Side chain replacements in a nanobody against the S1 motif domain of exoribonuclease 2

A loop tyrosine stands out among the hydrophobic strand residues and lysines at one site on the target, the S1 motif domain of exoribonuclease 2 from Buchnera aphidicola subsp. Cinara cedri. All structures and binding outcomes described here were predicted by a model, not measured.

Target sequence: KKKYQANIIDISKGGIKARLLKTGAYIFIPVTYIHKIRHELNLNSEKGIIYIKNKIYYKVSDIIIVSLLKINNGNKKIIATMI

Starting nanobody: QVQLVESGGGLVQPGGSLRLSCAASGFDYEEETVLIMGWFRQAPGQGLEAVAAILIKIGETYYADSVKGRFTISRDNSKNTLYLQMNSLRAEDTAVYYCAALIISDHDFWNPKWYWGQGTLVTVSS

Predicted complex (target, then binder):
């Protein structure tokens, strides 16, 4: 699968909002495509931090590696998964 | 409108097997993306427990520790059907089993929503 670099811009209860570095396109990584064991995952949208097993694992401004899963509506609605 | 309908529940002796099915319909694949399909269960007086799930877009599976090696989740894309093969059943597997799907709609893209079936009862008893 092709890999892309993205910058985390927001964290919500539903997942991660990020932007692809090369194109600036917005992508969404749903919570279950961040980490498959849901009870190990804690998203704190106010702090912009995601914890896995009570450790800081992702935060706003991080650069992450993703694969693109679905591109709808002229590249405006892109769903991705962590690699 | 998305609908999930379970079938295949019933009474079975310990050590037996059952295969649950979940028929999914009402998807608008132009506007909706299914992220997860899975099985949850609730025993009388207990909370809801995730049993098994498939991350649809990548094909990875999840199993609760209590069912690993005994239960197998699968699906048939051509029929929009999710299955749970339950082998080596135990009394503690007695529960109502629910099919569920996590779906993103294009018009509420940042807020995935869960959809649930009505449930099918599995009773494991001598």
């Amino acid at each position: 699968k092709k890999k892309y670099q993205a910058n985390i811009i927001d964290i919500s209860k539903g997942g991660i909002k990020a932007r692809l570095l090369k194109t600036g396109a917005y992508i969404f990584i749903p919570v279950t495509y961040i980490h498959k064991i849901r009870h190990e995952l804690n998203l704190n949208s106010e702090k912009g931090i995601i914890y896995i097993k009570n450790k800081i694992y992702y935060k706003v401004s991080d650069i992450i590696i993703v694969s693109l899963l679905k591109i709808n509506n002229g590249n405006k609605k892109i769903i991705a998964t962590m690699i | 409108q998305v609908q999930l309908v379970e079938s295949g529940g019933g009474l079975v002796q310990p050590g037996g097997s059952l295969r649950l099915s979940c028929a999914a319909s009402g998807f608008d694949y132009e506007e909706e993306t299914v992220l997860i399909m899975g099985w949850f269960r609730q025993a009388p007086g207990q909370g809801l427990e995730a049993v098994a799930a498939i991350l649809i877009k990548i094909g990875e599976t999840y199993y609760a520790d209590s069912v690993k090696g005994r239960f197998t989740i699968s699906r048939d894309n051509s029929k929009n059907t999710l299955y749970l093969q339950m082998n080596s059943l135990r009394a503690e597997d007695t529960a109502v089993y629910y099919c569920a799907a996590l779906i993103i709609s294009d018009h509420d893209f940042w807020n995935p929503k869960w959809y649930w079936g009505q449930g099918t009862l599995v009773t494991v008893s001598s």

Residues are numbered sequentially along each chain, not by an antibody scheme. Each mutant was made from the baseline, the best design so far, and compared with it.

K57L, in CDR2 of the binder, was predicted to bind far more tightly. The starting design could not be placed reliably on the target, but in the mutant L57 lay against target Y33, L69 and I79, with a hydrogen bond from its backbone to that tyrosine. This hydrophobic patch probably suited leucine much better than lysine, whose charge is costly to bury. The mutant became the baseline.

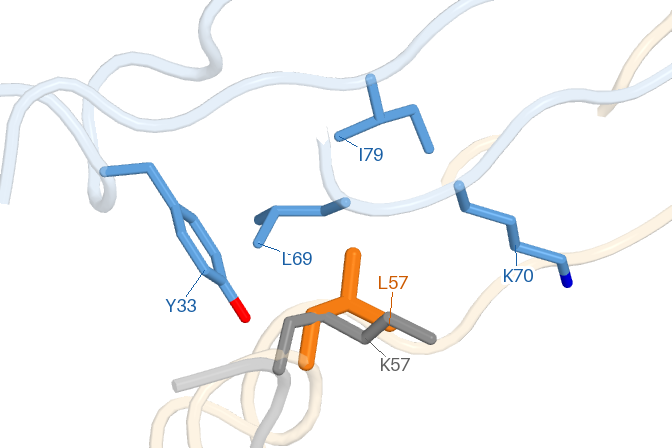
K57L with target Y33, L69, K70 and I79, showing the old side chain in gray, the new one in orange and target residues in blue. Here and below, any dashes link polar atoms that lie close in one sampled model; the discussion ignores those that don't recur across predictions.

T33D, in CDR1, ranked worse. The binder's threonine had hydrogen-bonded to target K70 and rested against K70 and I79. Aspartate still touched both, forming a salt bridge with K70 and a hydrogen bond to target N72. These attractive contacts did not explain the decline, although the cost of stripping water from a carboxylate may have outweighed them.

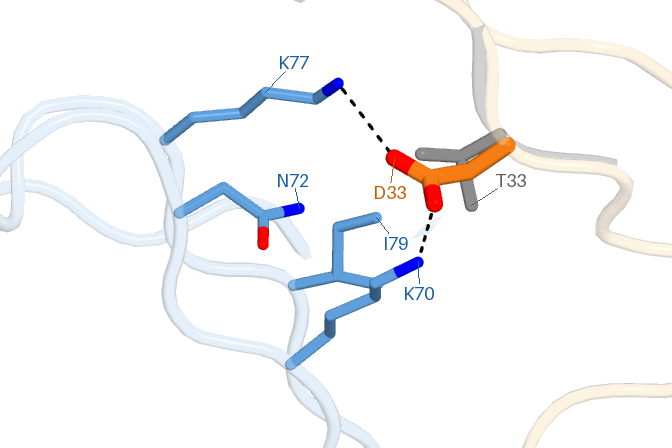
T33D with target K70, N72, K77 and I79.

Together, T33I, L55S and W110Y were predicted to weaken binding. Isoleucine gave up the hydrogen bond to target K70, serine stayed against target Y33, and the tyrosine in CDR3 kept target K17 and F28 but lost I27. Binder L35 also parted from target I79, and the backbone of binder I56 from target Y33. No single replacement could be blamed.

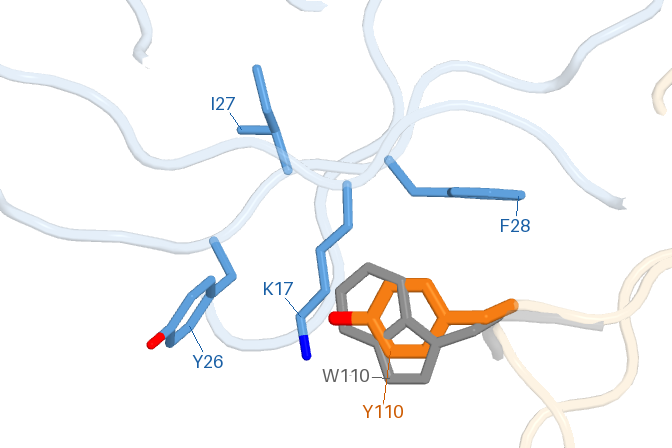
W110Y with target K17, Y26, I27 and F28.

W110I ranked far worse. Tryptophan had covered target K17, I27 and F28, whereas isoleucine made only a hydrogen bond between its backbone and that of target G14. The nanobody shifted, gaining a backbone hydrogen bond from its E32 to target K70, while its I104 left target I79 and its F109 left both I78 and I79. A broad aromatic ring at position 110 seemed to help hold CDR3 in place.

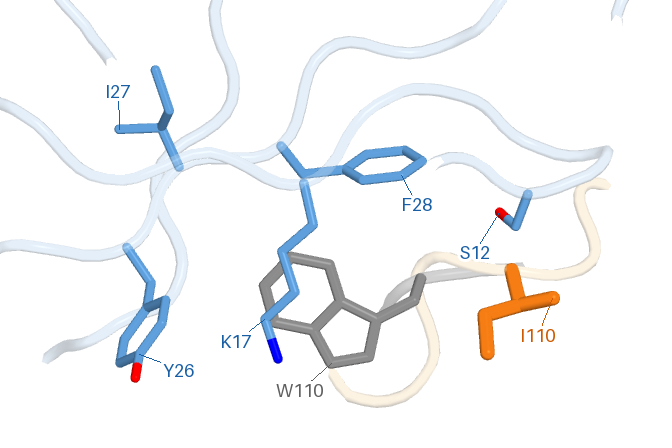
W110I with target S12, K17, I27 and F28.

With F109E, the nanobody was predicted to bind far more weakly. Phenylalanine had nestled among target F28, K77, I78 and I79, but glutamate only grazed K77. The binder moved, its L35 and L57 lost target I79, and its E60 lost a salt bridge with target K36. New backbone hydrogen bonds from binder Y29 and E32 to target K70 did not compensate. Despite the nearby lysine, this spot appeared to favor a nonpolar ring over a negative charge.

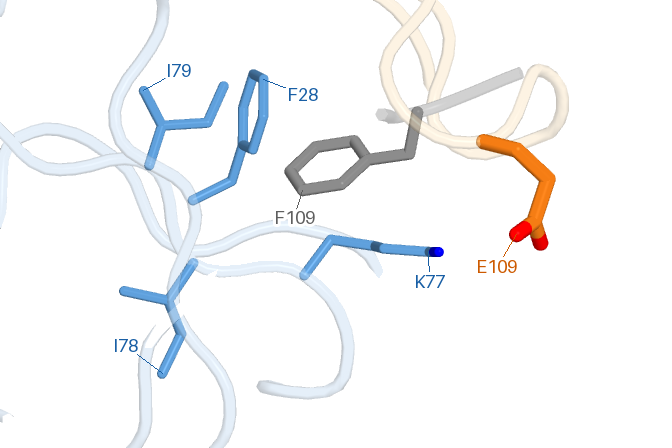
F109E with target F28, K77, I78 and I79.

The combination of L57W, D106L and F109L ranked far worse. In the baseline, binder L57 and F109 had occupied hydrophobic patches sharing target I79, and binder D106 had hydrogen-bonded to target N73 and, through the backbone, K77. The mutant gave no dependable model of the complex, so added bulk at 57, lost polarity at 106 and the missing ring at 109 all remained possible causes.

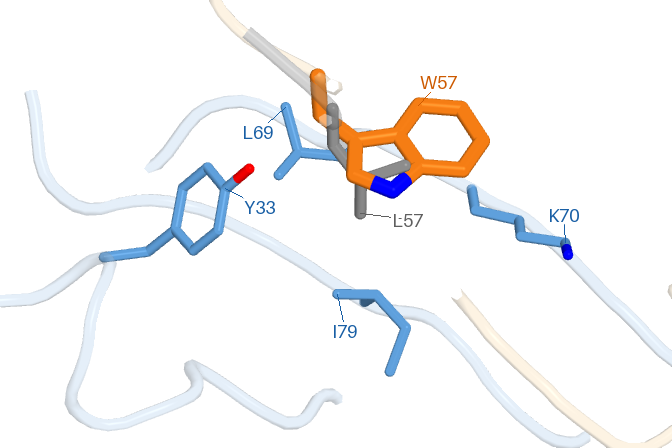
L57W with target Y33, L69, K70 and I79.

L35F, in CDR1, was predicted to weaken binding greatly. Leucine had fitted between target P30, Y33 and I79, with a backbone hydrogen bond to Y33. With phenylalanine, the binder's placement became uncertain. Both side chains are hydrophobic, so the likely problem was a rigid ring too large for the space.

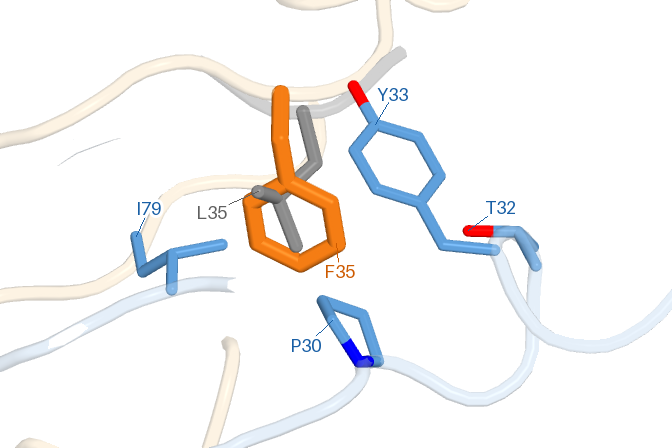
L35F with target P30, T32, Y33 and I79.

A mutant carrying L35F, I56L and F109M ranked far worse. It had no reliable binding geometry, leaving unknown the fate of the backbone hydrogen bond from binder I56 to target Y33 and of the contacts at position 109. Because L35F alone had done similar damage, the result said little about the other two replacements.

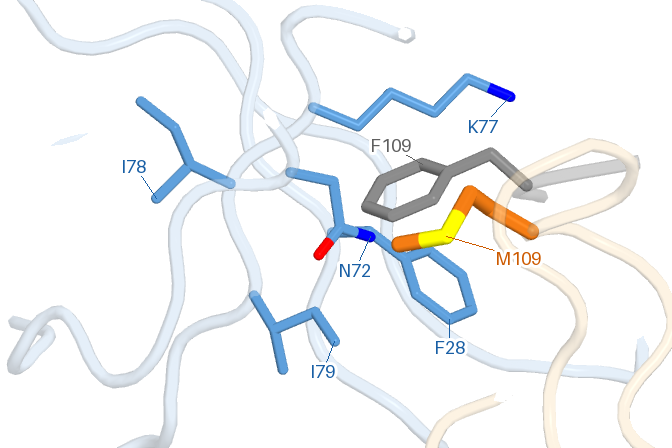
F109M with target F28, K77, I78 and I79.

The CDR2 mutant L55H was predicted to bind more weakly. Histidine kept leucine's contact with target Y33 and added a hydrogen bond to the backbone of target T32, but the salt bridge between binder E60 and target K36 disappeared. The new bond may not have repaid the cost of fitting a polar ring beside the tyrosine.

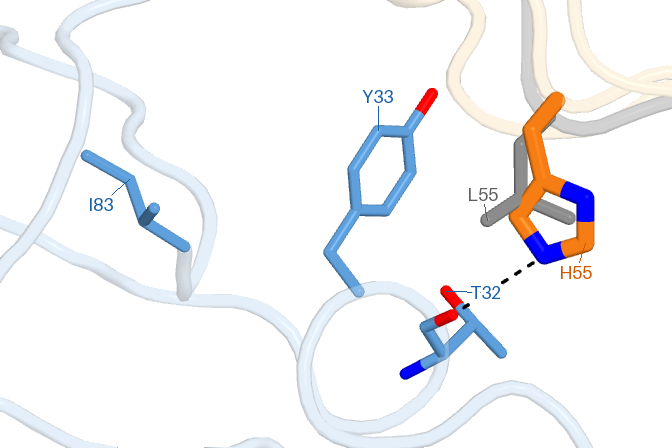
L55H with target T32, Y33 and I83.

Combining I58L, F109W and W110Y gave a design that ranked worse. Binder position 58 kept target Y33 and L69 but lost I83, position 109 lost target F28, and position 110 lost target I27. Binder L35 and I104 also came away from target I79. Each replacement was chemically conservative, yet together they seemed to loosen the hydrophobic fit.

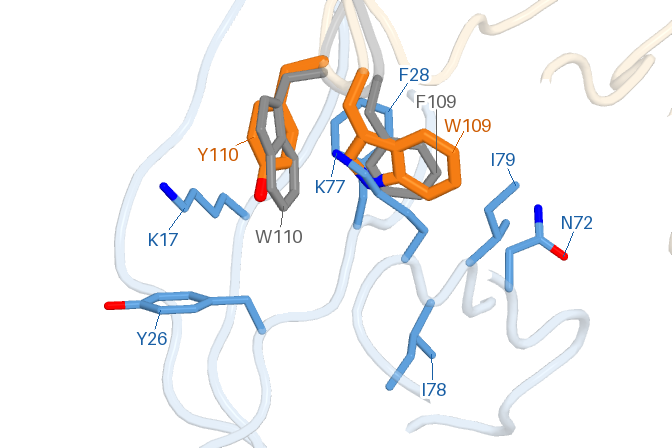
F109W and W110Y with target K17, F28, K77, I78 and I79.

I58V, E60R and L102I were jointly predicted to weaken binding. The shorter valine no longer reached target I83. Arginine gave up glutamate's salt bridge with target K36 and merely brushed target H35, while binder position 102, in CDR3, lost its faint contact with target T32. Any of these losses might have contributed.

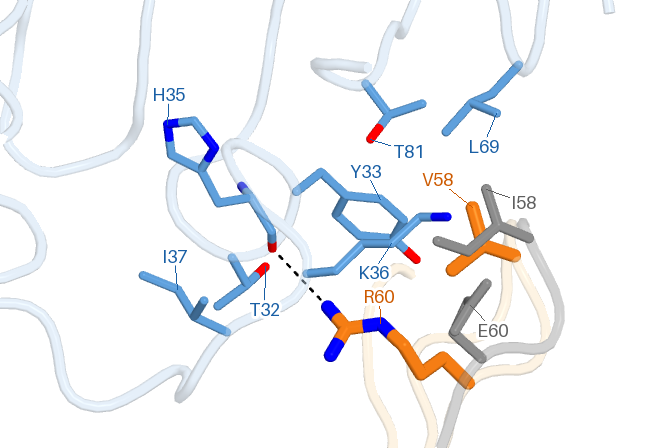
I58V and E60R with target Y33, H35, K36 and L69.

I58W ranked far worse. Isoleucine had sat against target Y33, L69 and I83, and with tryptophan no trustworthy arrangement of the complex emerged. There were thus no new contacts to interpret, but the double ring was plausibly too bulky for this patch.

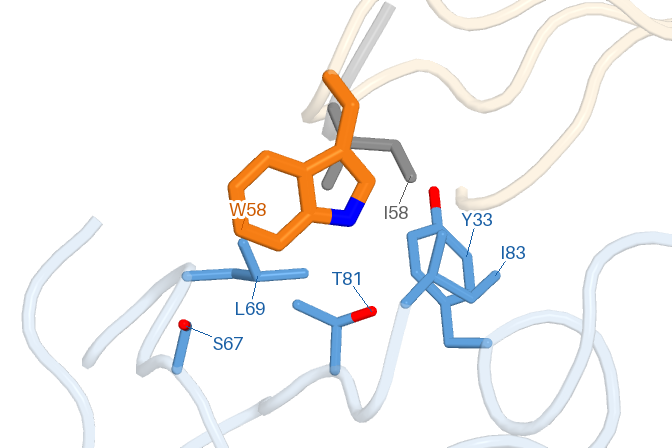
I58W laid onto the baseline's pose, with target Y33, L69, T81 and I83.

Weaker binding was predicted for T33E. Like aspartate before it, glutamate stayed against target K70 and I79 and traded threonine's hydrogen bond for a salt bridge with K70. Acids of two lengths had now ranked below threonine, suggesting that a charge was unwelcome so close to the nonpolar I79.

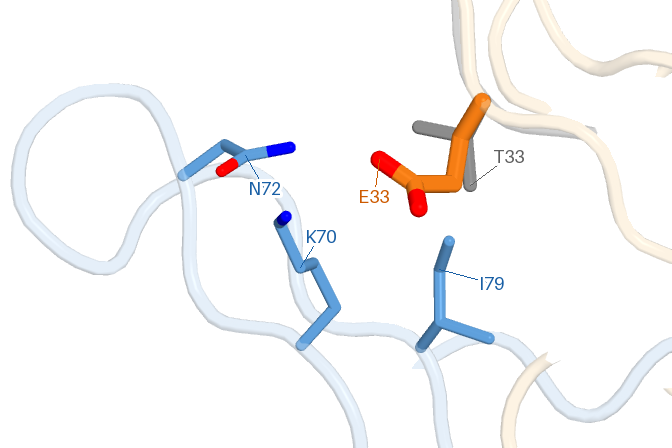
T33E with target K70, N72 and I79.

The mutant with L55A, L102F and W110Y was predicted to bind more tightly. Alanine still touched target Y33, and tyrosine held target K17 and F28, though not I27. Where leucine had only skimmed target T32, F102 lay against both V31 and T32. That added surface was a plausible source of the gain, but none of these replacements was tested alone, and W110Y had also appeared in two mutants that ranked worse. All three passed into the new baseline.

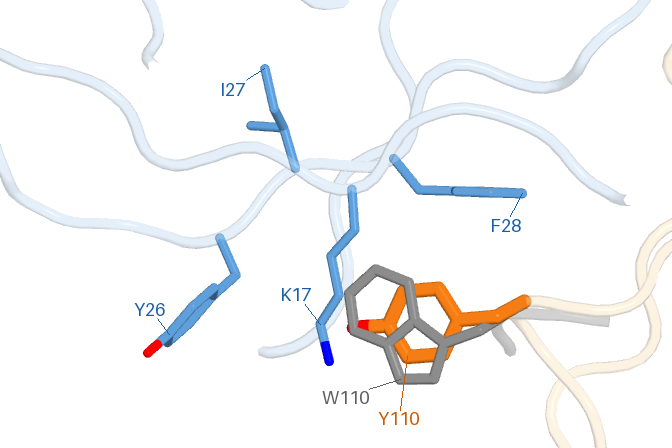
W110Y with target K17, Y26, I27 and F28.

On this baseline, F109W ranked worse. Tryptophan retained target K77 and I79 but lost F28 and I78, and binder L35 slipped off target I79. The larger ring reached less of the patch, which suggested that shape mattered here as well as aromatic character.

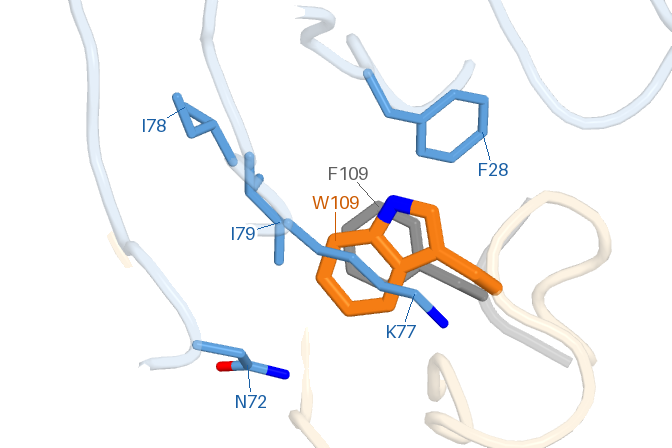
F109W with target F28, K77, I78 and I79.

L35F, tried in the new background, was predicted to bind far more weakly. Leucine's contacts with target P30, Y33 and I79 again gave way to a complex that could not be modelled with confidence. The replacements in CDR2 and CDR3 had apparently made no room for a ring here.

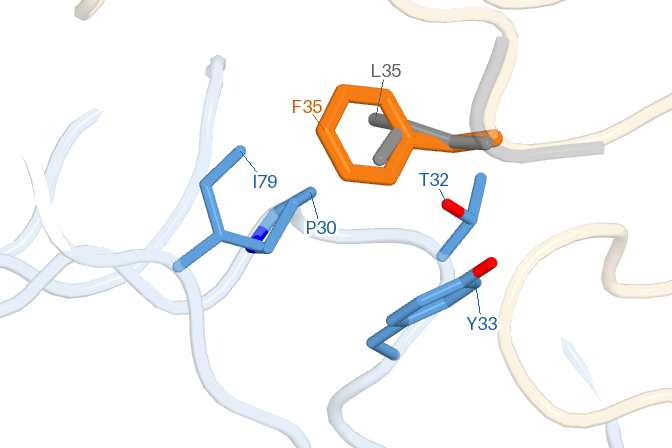
L35F with target P30, T32, Y33 and I79.

I36E, in CDR1, was predicted to strengthen binding. Isoleucine had leaned on target T32 and Y33. Glutamate left Y33 but stayed against T32, hydrogen-bonded to it and formed a salt bridge with R38 in a target helix. This apparently outweighed the loss of two other contacts, binder E60 with target K36 and binder F102 with target T32. Compared with the acids at binder position 33, this one may have found a more polar setting, and it displaced no side chain hydrogen bond at its own position. The mutant became the baseline.

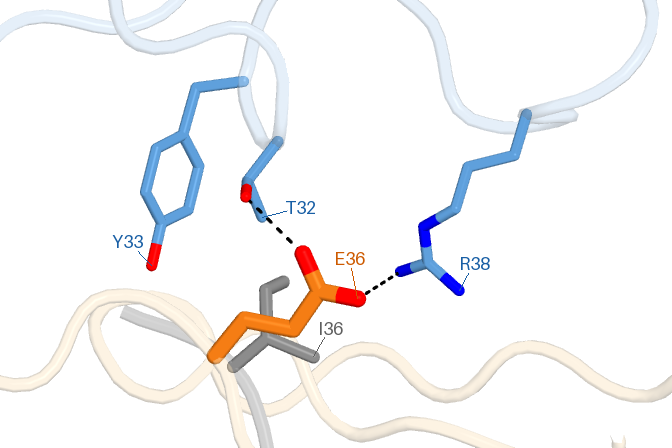
I36E with target T32, Y33 and R38.

F109S ranked worse. Serine made a hydrogen bond to target K77 but abandoned F28, I78 and I79, and binder I104 also lost target I79. A small polar group seemed a poor substitute for the surface that phenylalanine had buried.

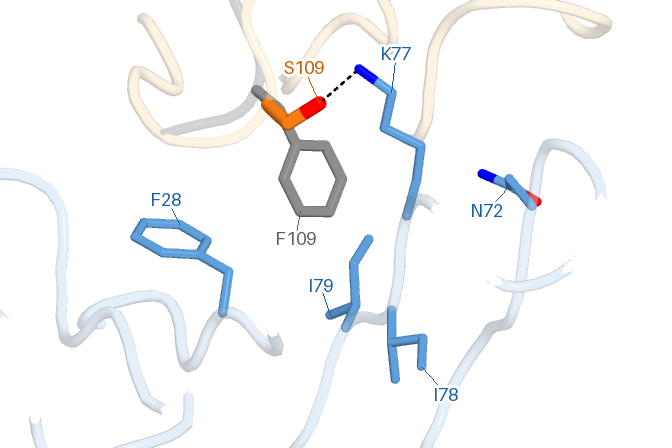
F109S with target F28, K77, I78 and I79.

With T33M, A55S and F109W, the nanobody was predicted to bind more weakly. Methionine touched target K70 without a hydrogen bond and lost I79, serine stayed on target Y33, and tryptophan again missed target F28 and I78. Binder I58 and F102 gained contacts with target T81 and T32, respectively, and binder D106 formed a salt bridge with target K77. However, binder L35 no longer pressed against target Y33 or I79, and binder E36 lost its hydrogen bond to target T32. F109W had ranked worse alone and probably contributed, while the effects of its companions could not be separated.

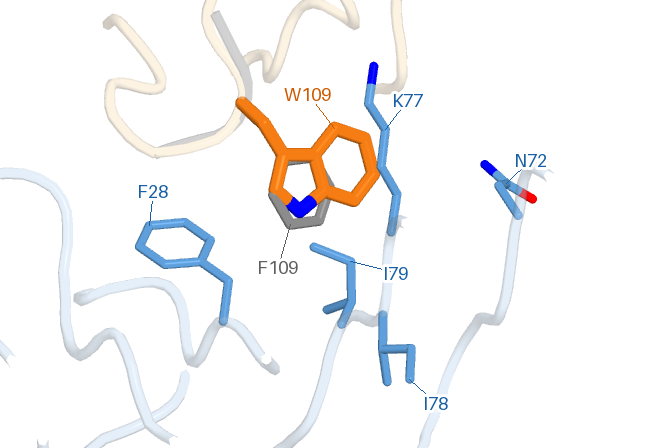
F109W with target F28, N72, K77, I78 and I79.

The best design overall carried I36E, L55A, K57L, L102F and W110Y, and it was predicted to bind far more tightly than the start, with a confidently modelled interface.

Final nanobody: QVQLVESGGGLVQPGGSLRLSCAASGFDYEEETVLEMGWFRQAPGQGLEAVAAIAILIGETYYADSVKGRFTISRDNSKNTLYLQMNSLRAEDTAVYYCAAFIISDHDFYNPKWYWGQGTLVTVSS

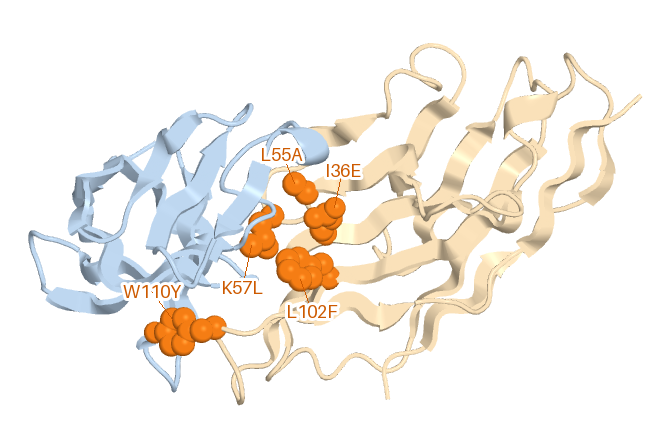
The whole final complex, with the target in pale blue, the binder in pale orange and side chains that differ from the start as orange spheres.

The predictions favored a binder that surrounded target Y33 and covered the hydrophobic strand residues F28, L69 and I79. Medium-sized aliphatic side chains suited the area around the tyrosine, with leucine at binder positions 35 and 57 and isoleucine at 58, while the backbone at 35, 56 and 57 supplied hydrogen bonds to it. In CDR3, phenylalanine was preferred at 109 and an aromatic ring at 110, both against target F28. Alanine at 55 and phenylalanine at 102 were supported only as part of a combination. The favored polar partners were a neutral threonine at binder position 33 for target K70 and a glutamate at 36 for target T32 and R38.

The predictions argued against lysine at binder position 57, large rings at 35 or 58, histidine at 55, acids at 33, isoleucine at 110, and polar or oversized side chains at 109. Added salt bridges and hydrogen bonds were not enough by themselves, and the one polar replacement that ranked better left the contacts of binder L35, L57 and F109 intact.